Designing a minibinder against a Bacteroides caecigallinarum AAA family ATPase

A tyrosine sits just beyond a beta strand in our target, an AAA family ATPase from Bacteroides caecigallinarum, offering both a ring and a hydroxyl to a 78-residue minibinder. Nothing here is measured: every structure and every effect on binding is a model's prediction.

Target sequence: KVYPVFHMDFNGGNFTEKGVLEKWIGGYISSWERETGFETDSEQPLGLRFMEILKFAHEQSGHRAVVLVDEYDKPILDVLDVDKNLEEEHRNILKGFYSVFKGADEHLQF

Starting binder: RRLLASVVADDDDDDDGDVVIIKIRGSGALKNPRNRRKLVNFIERFLDENDDDDAAVIARRLESSPEFADLIEEILSQ

The predicted pose of the binder on its target:
């Protein structure tokens, strides 16, 4: 069977500045909106927008979606032992983004 | 030893869940479309073989699969 597949890659990003991670994830969400034709509410948190796209893809295809996240720990590694406040912020952004998925907390502990 | 890939599924209250997420520690090897196709083909077969199970069960089985681990190592060694 052919499943909906979404690829997010943190490779090539530079996450040493505040706000970049959210823009990076937001860019993928916007790209996925264009690919699927499903517009999310841009005022909602990134995780909710992500979940809405995945639900839409499941409904349209009849198959659950597959999401590939390449270099998933790079946003933390870029600031690890360099900027403690930004590291905590990135952990919170990623936790909030993945919070609806089973097992996400254990995978974010790095 | 840290896993090269970890797999999670949504905890939505839908019957089967909407998504399986594969998170990869890597070198960006999935930018190569041949490697991405190999991985996607493996995942699609795995999902087909397990299509009656909950997404969370599928995710744990995939994460524990030696064949999946071998494939990830092959792709990342390119």
């Amino acid at each position: 069977k052919v499943y909906p597949v979404f690829h997010m890659d943190f490779n090539g990003g530079n996450f040493t500045e505040k706000g970049v991670l959210e823009k990076w994830i937001g860019g993928y969400i916007s790209s996925w909106e264009r690919e699927t034709g499903f517009e999310t509410d841009s005022e909602q948190p990134l995780g909710l927008r992500f979940m809405e796209i995945l639900k839409f893809a499941h409904e349209q295809s009849g198959h659950r979606a597959v999401v590939l996240v390449d270099e998933y720990d790079k946003p933390i590694l870029d600031v690890l032992d360099v900027d403690k406040n930004l590291e905590e912020e990135h952990r919170n952004i990623l936790k909030g983004f993945y919070s609806v998925f089973k097992g996400a907390d254990e995978h974010l502990q790095f | 030893r840290r896993l090269l890939a970890s797999v999670v599924a949504d905890d939505d209250d839908d019957d089967d869940g909407d998504v399986v997420i594969i998170k990869i520690r890597g070198s960006g090897a999935l930018k190569n479309p041949r490697n991405r196709r190999k991985l996607v083909n493996f995942i699609e077969r795995f999902l087909d073989e397990n299509d009656d199970d909950d997404a969370a069960v599928i995710a744990r089985r995939l994460e524990s699969s030696p064949e999946f681990a071998d494939l990830i190592e092959e792709i990342l060694s390119q």

That tyrosine is Y72. The binder's second strand pairs with target A65 to V69 and runs on toward it, while the binder's first helix lies across target Y3, V5 and H7. All substitutions are in the binder, each design building on the running best, initially the starting sequence.

1. Do L47M and I58D enhance binding? Prediction: no, they reduce it. In the first helix, M47 keeps leucine's contact with target Y3 and adds R64 and V66, while D58 forms a salt bridge with R64. Binder D16 and D53 lose their backbone hydrogen bonds to that arginine, which may outweigh the gains.

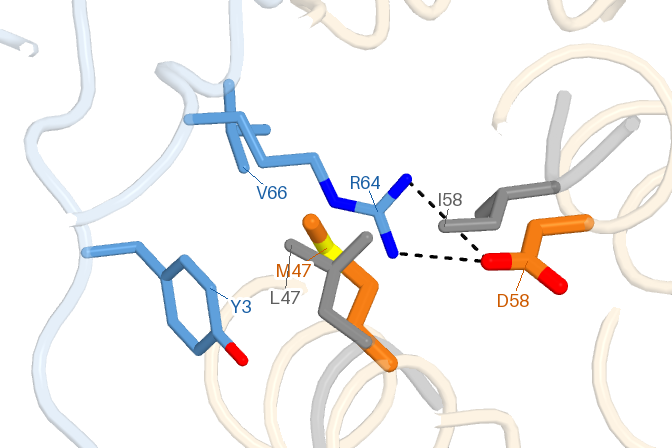
L47M and I58D by target Y3, R64 and V66, with old side chains gray, new ones orange and target residues blue. In every panel, a dashed line is a polar contact in that particular model; the discussion ignores those that don't recur across predictions.

2. Could S6F and E63D cost the binder some grip? Prediction: yes, the grip loosens. First-strand F6 only grazes target H107, as serine did, and the shorter D63 loses even that faint contact. Binder D18 also trades target K55 and H58 for R64.

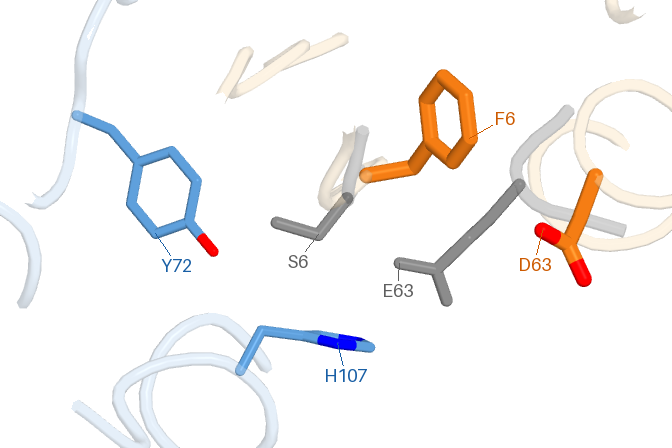
S6F and E63D, with target Y72 and H107.

3. What happens to binding with S27R, E44D and L47G? Prediction: it falls sharply, and no reliable complex emerges. Loop residue S27 had little contact, but E44 and L47 both rested against target Y3. Shortening both, with glycine's tendency to destabilize helices, may undermine that patch.

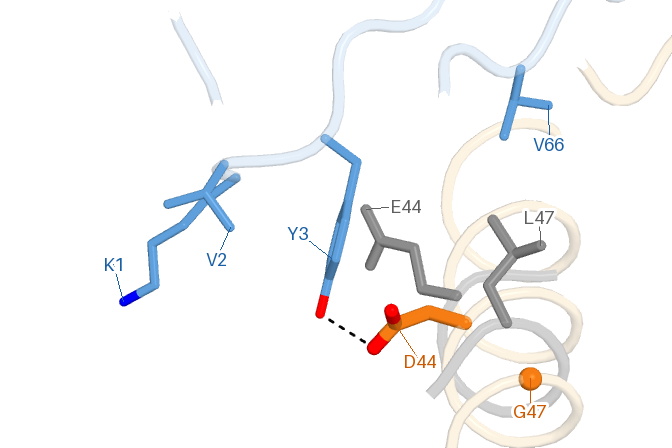
E44D and L47G near target K1, V2, Y3 and V66.

4. Does combining D18G, I22V and R25P enhance binding? Prediction: no, it is essentially unaltered. V22 preserves the strand pairing, G18 gives up target K55 and H58, and P25 still touches Y72 but loses the D73 salt bridge. New backbone hydrogen bonds from the binder's loops may compensate.

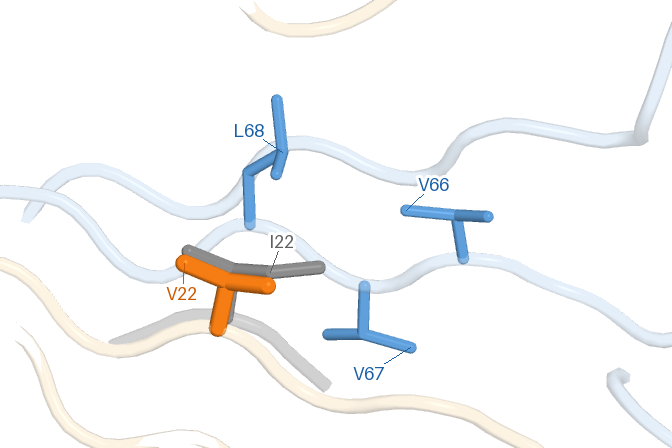
I22V beside target V66, V67 and L68.

5. Might R25Y and K31G weaken the grip? Prediction: no, it stays about as before. Y25 replaces arginine's polar bonds to target Y72 and D73 with packing, and G31 leaves N11. These loop positions appear tolerant.

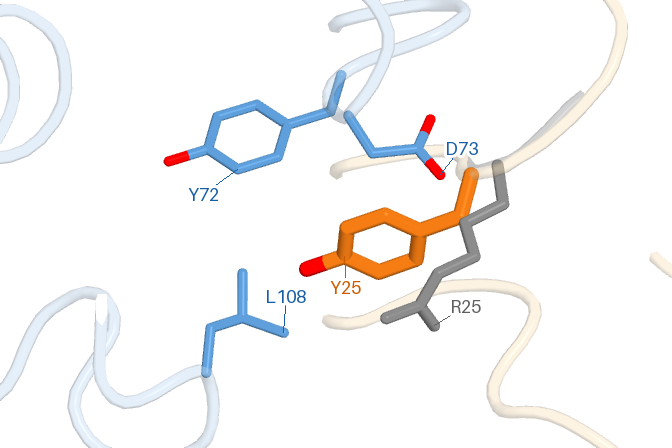
R25Y with target Y72, D73 and L108.

6. Suppose we introduce I24R and R36L: how does binding respond? Prediction: it drops steeply, leaving no trustworthy pose. I24's backbone bonded to target V69, E71 and Y72, and helix residue R36 lay against H7. A long, charged side chain may disrupt the strand's end, though R36L could equally be responsible.

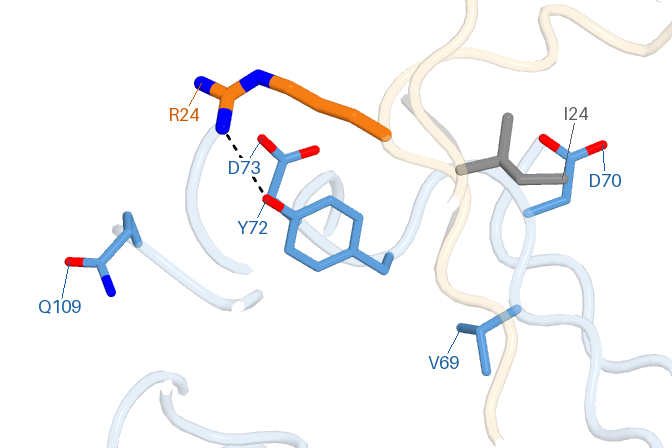
I24R among target V69, D70, Y72, D73 and Q109.

7. Does the S6R, I21M variant bind better? Prediction: yes, and it becomes the running best. R6 lies against target H107 and hydrogen-bonds to it, where serine hardly reached. Flexible M21 keeps target V67 and F101 and exchanges F50 for V69 and Y98, plausibly fitting this hydrophobic patch better. Either substitution could drive the gain.

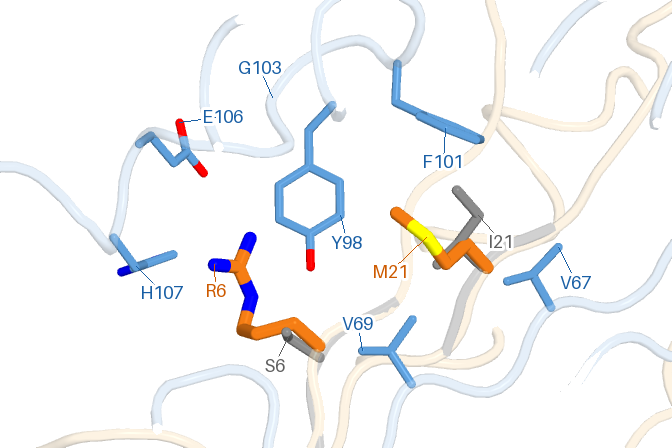
I21M and S6R with target V67, V69, Y98, F101, G103, E106 and H107.

8. Could K23L, L39V and E44D loosen the hold? Prediction: yes, it loosens. On the second strand, L23 trades target Y98 for H107. The helix substitutions both shorten side chains: V39 no longer reaches target L68, and D44 loses the hydrogen bond to Y3's backbone.

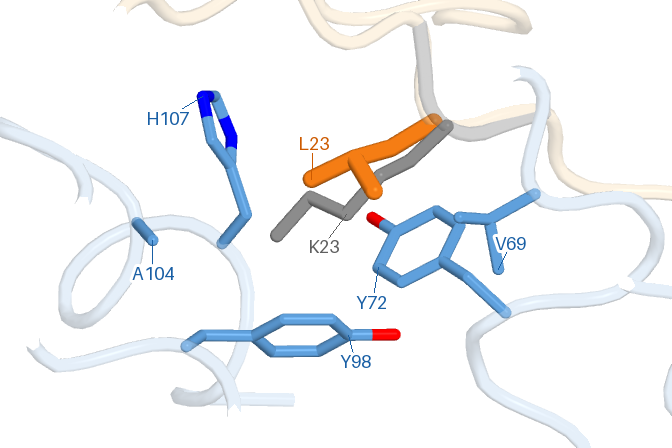
K23L with target V69, Y72, Y98, A104 and H107.

9. What do D15S, V20W and G26K do to binding? Prediction: it decreases greatly. Loop positions 15 and 26 make little contact before or after. W20 keeps the strand pairing and adds target R64 and V66, but binder A9 and D11 lose K102. Tryptophan's bulk may shift the neighboring loop.

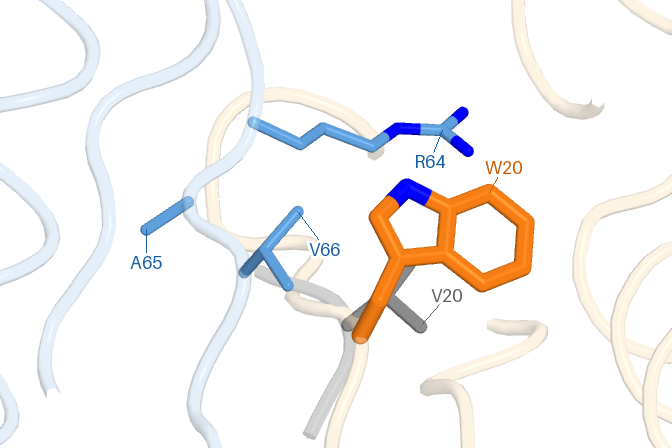
V20W against target R64, A65 and V66.

10. Do V19T and I24L improve binding? Prediction: no, it barely changes. T19, shaped like valine but polar, retains target L54, A65 and F101 while losing V67. L24 makes the same backbone bonds as isoleucine.

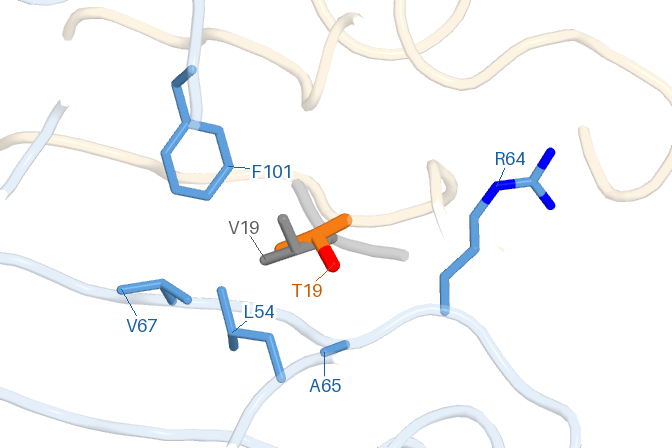
V19T with target L54, R64, A65, V67 and F101.

11. Would K23M and L47V cost some grip? Prediction: yes, the hold weakens. M23 keeps target Y72 and Y98 and swaps V69 for H107, while V47 still touches Y3. The contacts offer no clear cause, although valine suits a helix less well than leucine.

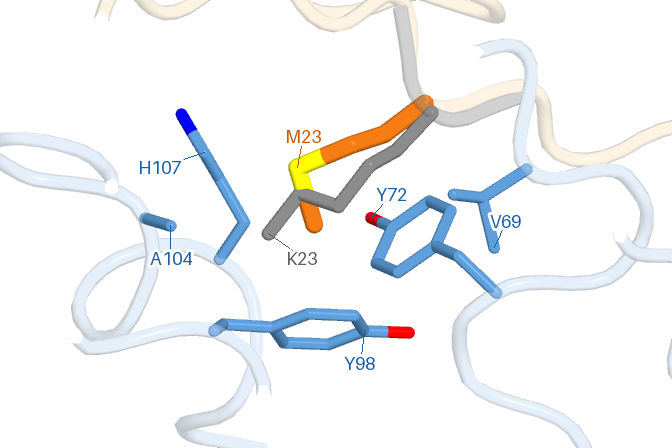
K23M with target V69, Y72, Y98, A104 and H107.

12. With D16R and I22V, what happens to binding? Prediction: it stays roughly put. R16 moves its backbone hydrogen bond from target R64 to H58 and touches M51, while V22 matches isoleucine's contacts. The binder's loop loses K102, perhaps offset by a salt bridge from its D18 to target R64.

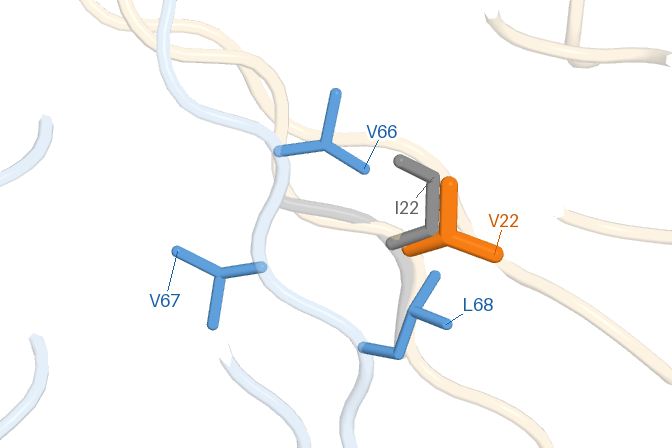
I22V alongside target V66, V67 and L68.

13. Does the D11F, L47F variant enhance binding? Prediction: no, it reduces binding. F11 abandons a salt bridge with target K102 for M51, L54 and K55, and F47 adds R64 and V66 to its Y3 contact. Binder D16 and G17 lose their bonds to R64, so the extra packing seems a poor trade.

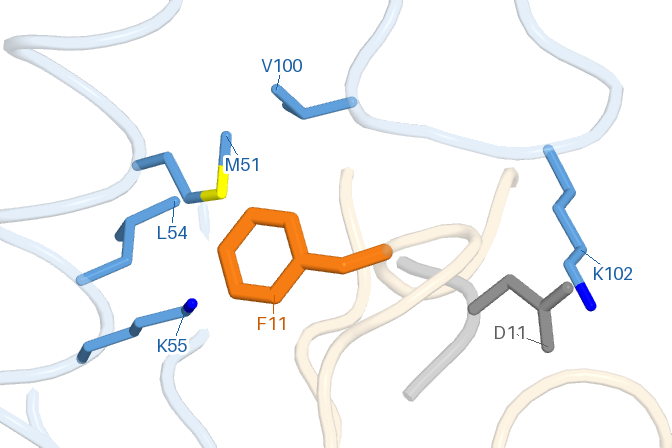
D11F with target M51, L54, K55, V100 and K102.

14. Could R6Q and D18F weaken the hold? Prediction: yes, it slackens. The shorter Q6 loses arginine's hydrogen bond to target H107. F18 touches R64 but gives up K55, H58 and the backbone pairing with A65, a basic neighborhood that probably suits aspartate better.

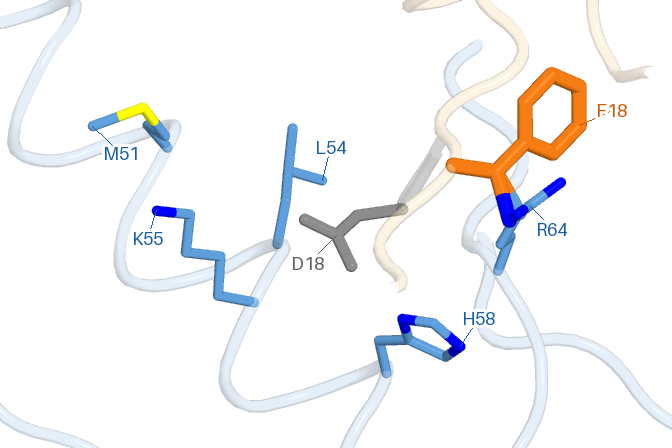
D18F with target M51, L54, K55, H58 and R64.

15. How does binding respond to K23M with I24L? Prediction: it increases, making this the running best. M23 again meets target Y72, Y98 and H107, rings that should suit uncharged methionine, and L24 preserves the backbone bonds. Neither substitution won with its earlier partner, so those partners may have masked a benefit, or these two may cooperate.

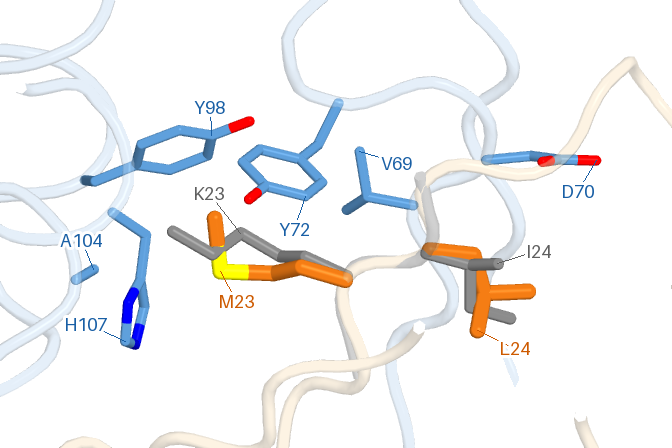
K23M and I24L with target V69, D70, Y72, Y98, A104 and H107.

16. Do E44D and L47M strengthen binding? Prediction: no, they weaken it. D44 again loses the hydrogen bond to target Y3's backbone. M47 reaches target R64 and, as in design 1, binder D16 loses its bond there, hinting at crowding.

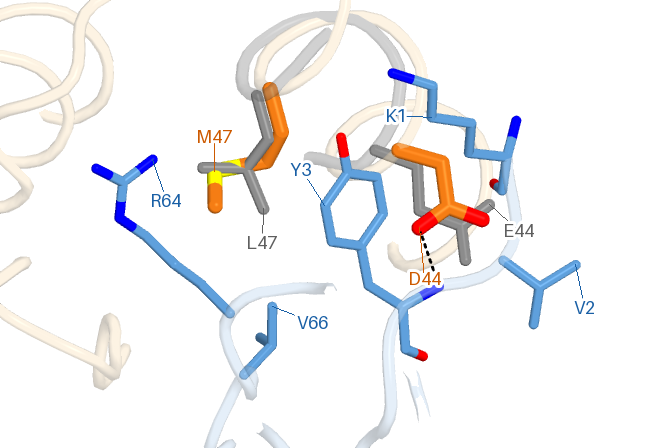
E44D and L47M with target K1, V2, Y3, R64 and V66.

17. Might D10G and D48M cost the binder its grip? Prediction: no, the grip is much as before. Loop residue G10 leaves target M51, and helix residue M48 drops K1 but stays against Y3. New bonds from binder D18 to target R64 and binder G26 to target D70 may balance the losses.

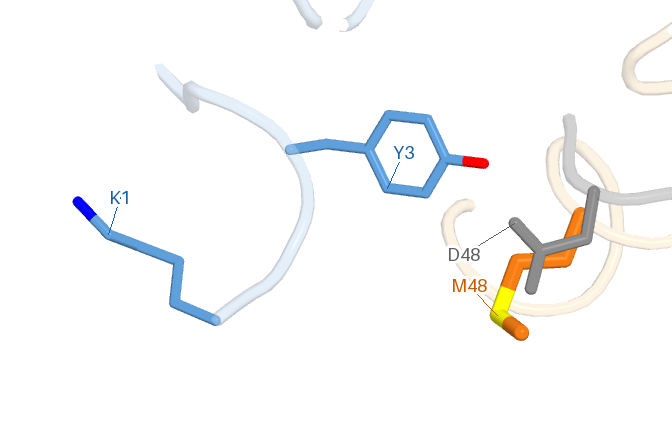
D48M beside target K1 and Y3.

18. What happens when D15G, I22V and K31R come together? Prediction: binding increases, and this becomes the running best. R31 settles against target N11, which lysine only brushes in the previous best. V22 keeps its strand pairing but loses L68. G15, like the aspartate, makes no lasting contact, though it may relax a very acidic loop. I22V's earlier neutral outings point tentatively to its companions.

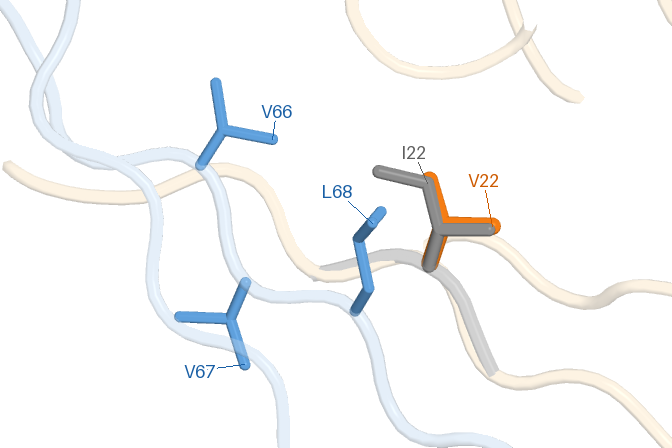
I22V next to target V66, V67 and L68.

19. Does the D16R, V40T variant enhance binding? Prediction: no, it reduces binding. R16 loses the backbone bond to target R64, and polar T40 slips away from V5. Since D16R was tolerated in design 12, suspicion leans toward V40T, though the background differs.

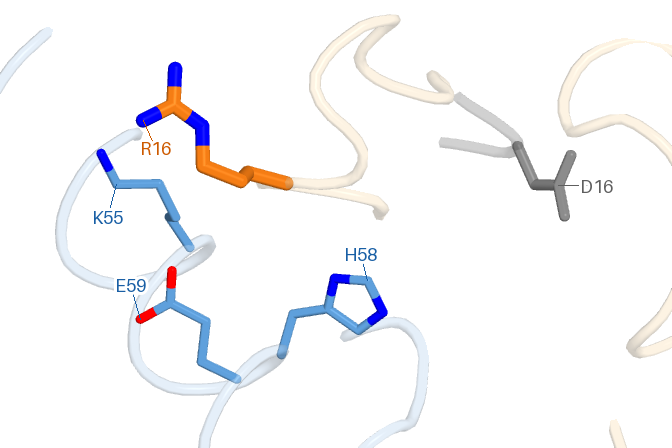
D16R with target K55, H58 and E59, the old binder overlaid on the new pose.

The best overall is design 18, carrying S6R, D15G, I21M, I22V, K23M, I24L and K31R. Its modelled interface is confident, and it is predicted to bind far better than the start.

Final binder: RRLLARVVADDDDDGDGDVVMVMLRGSGALRNPRNRRKLVNFIERFLDENDDDDAAVIARRLESSPEFADLIEEILSQ

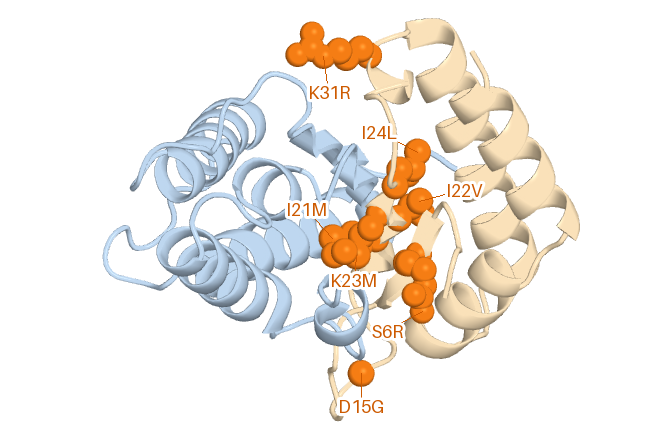
The final complex, target pale blue and binder pale orange, with side chains that differ from the start as orange spheres.

What does this target want? The predictions favor a binder strand, positions 20 to 24, paired through its backbone with target A65 to Y72. Along it, they favor valine or a similar shape at 19, methionine at 21 against target V67, V69, Y98 and F101, and methionine at 23 among Y72, Y98 and H107. Binder R6 reaches target E106 and H107, R31 meets N11, and the loop holding D11 and D18 engages K102, K55 and H58.

On the first helix, the predictions favor keeping hydrophobic L39, V40 and L47 against target L68, V5 and Y3, along with full-length E44. Every design altering one of these fares worse, while positions 10, 25 and 48 look more forgiving. The models also argue against tryptophan at 20, phenylalanine at 11 or 18, and I24R with R36L. Because substitutions always come in groups, each single-position preference remains an inference.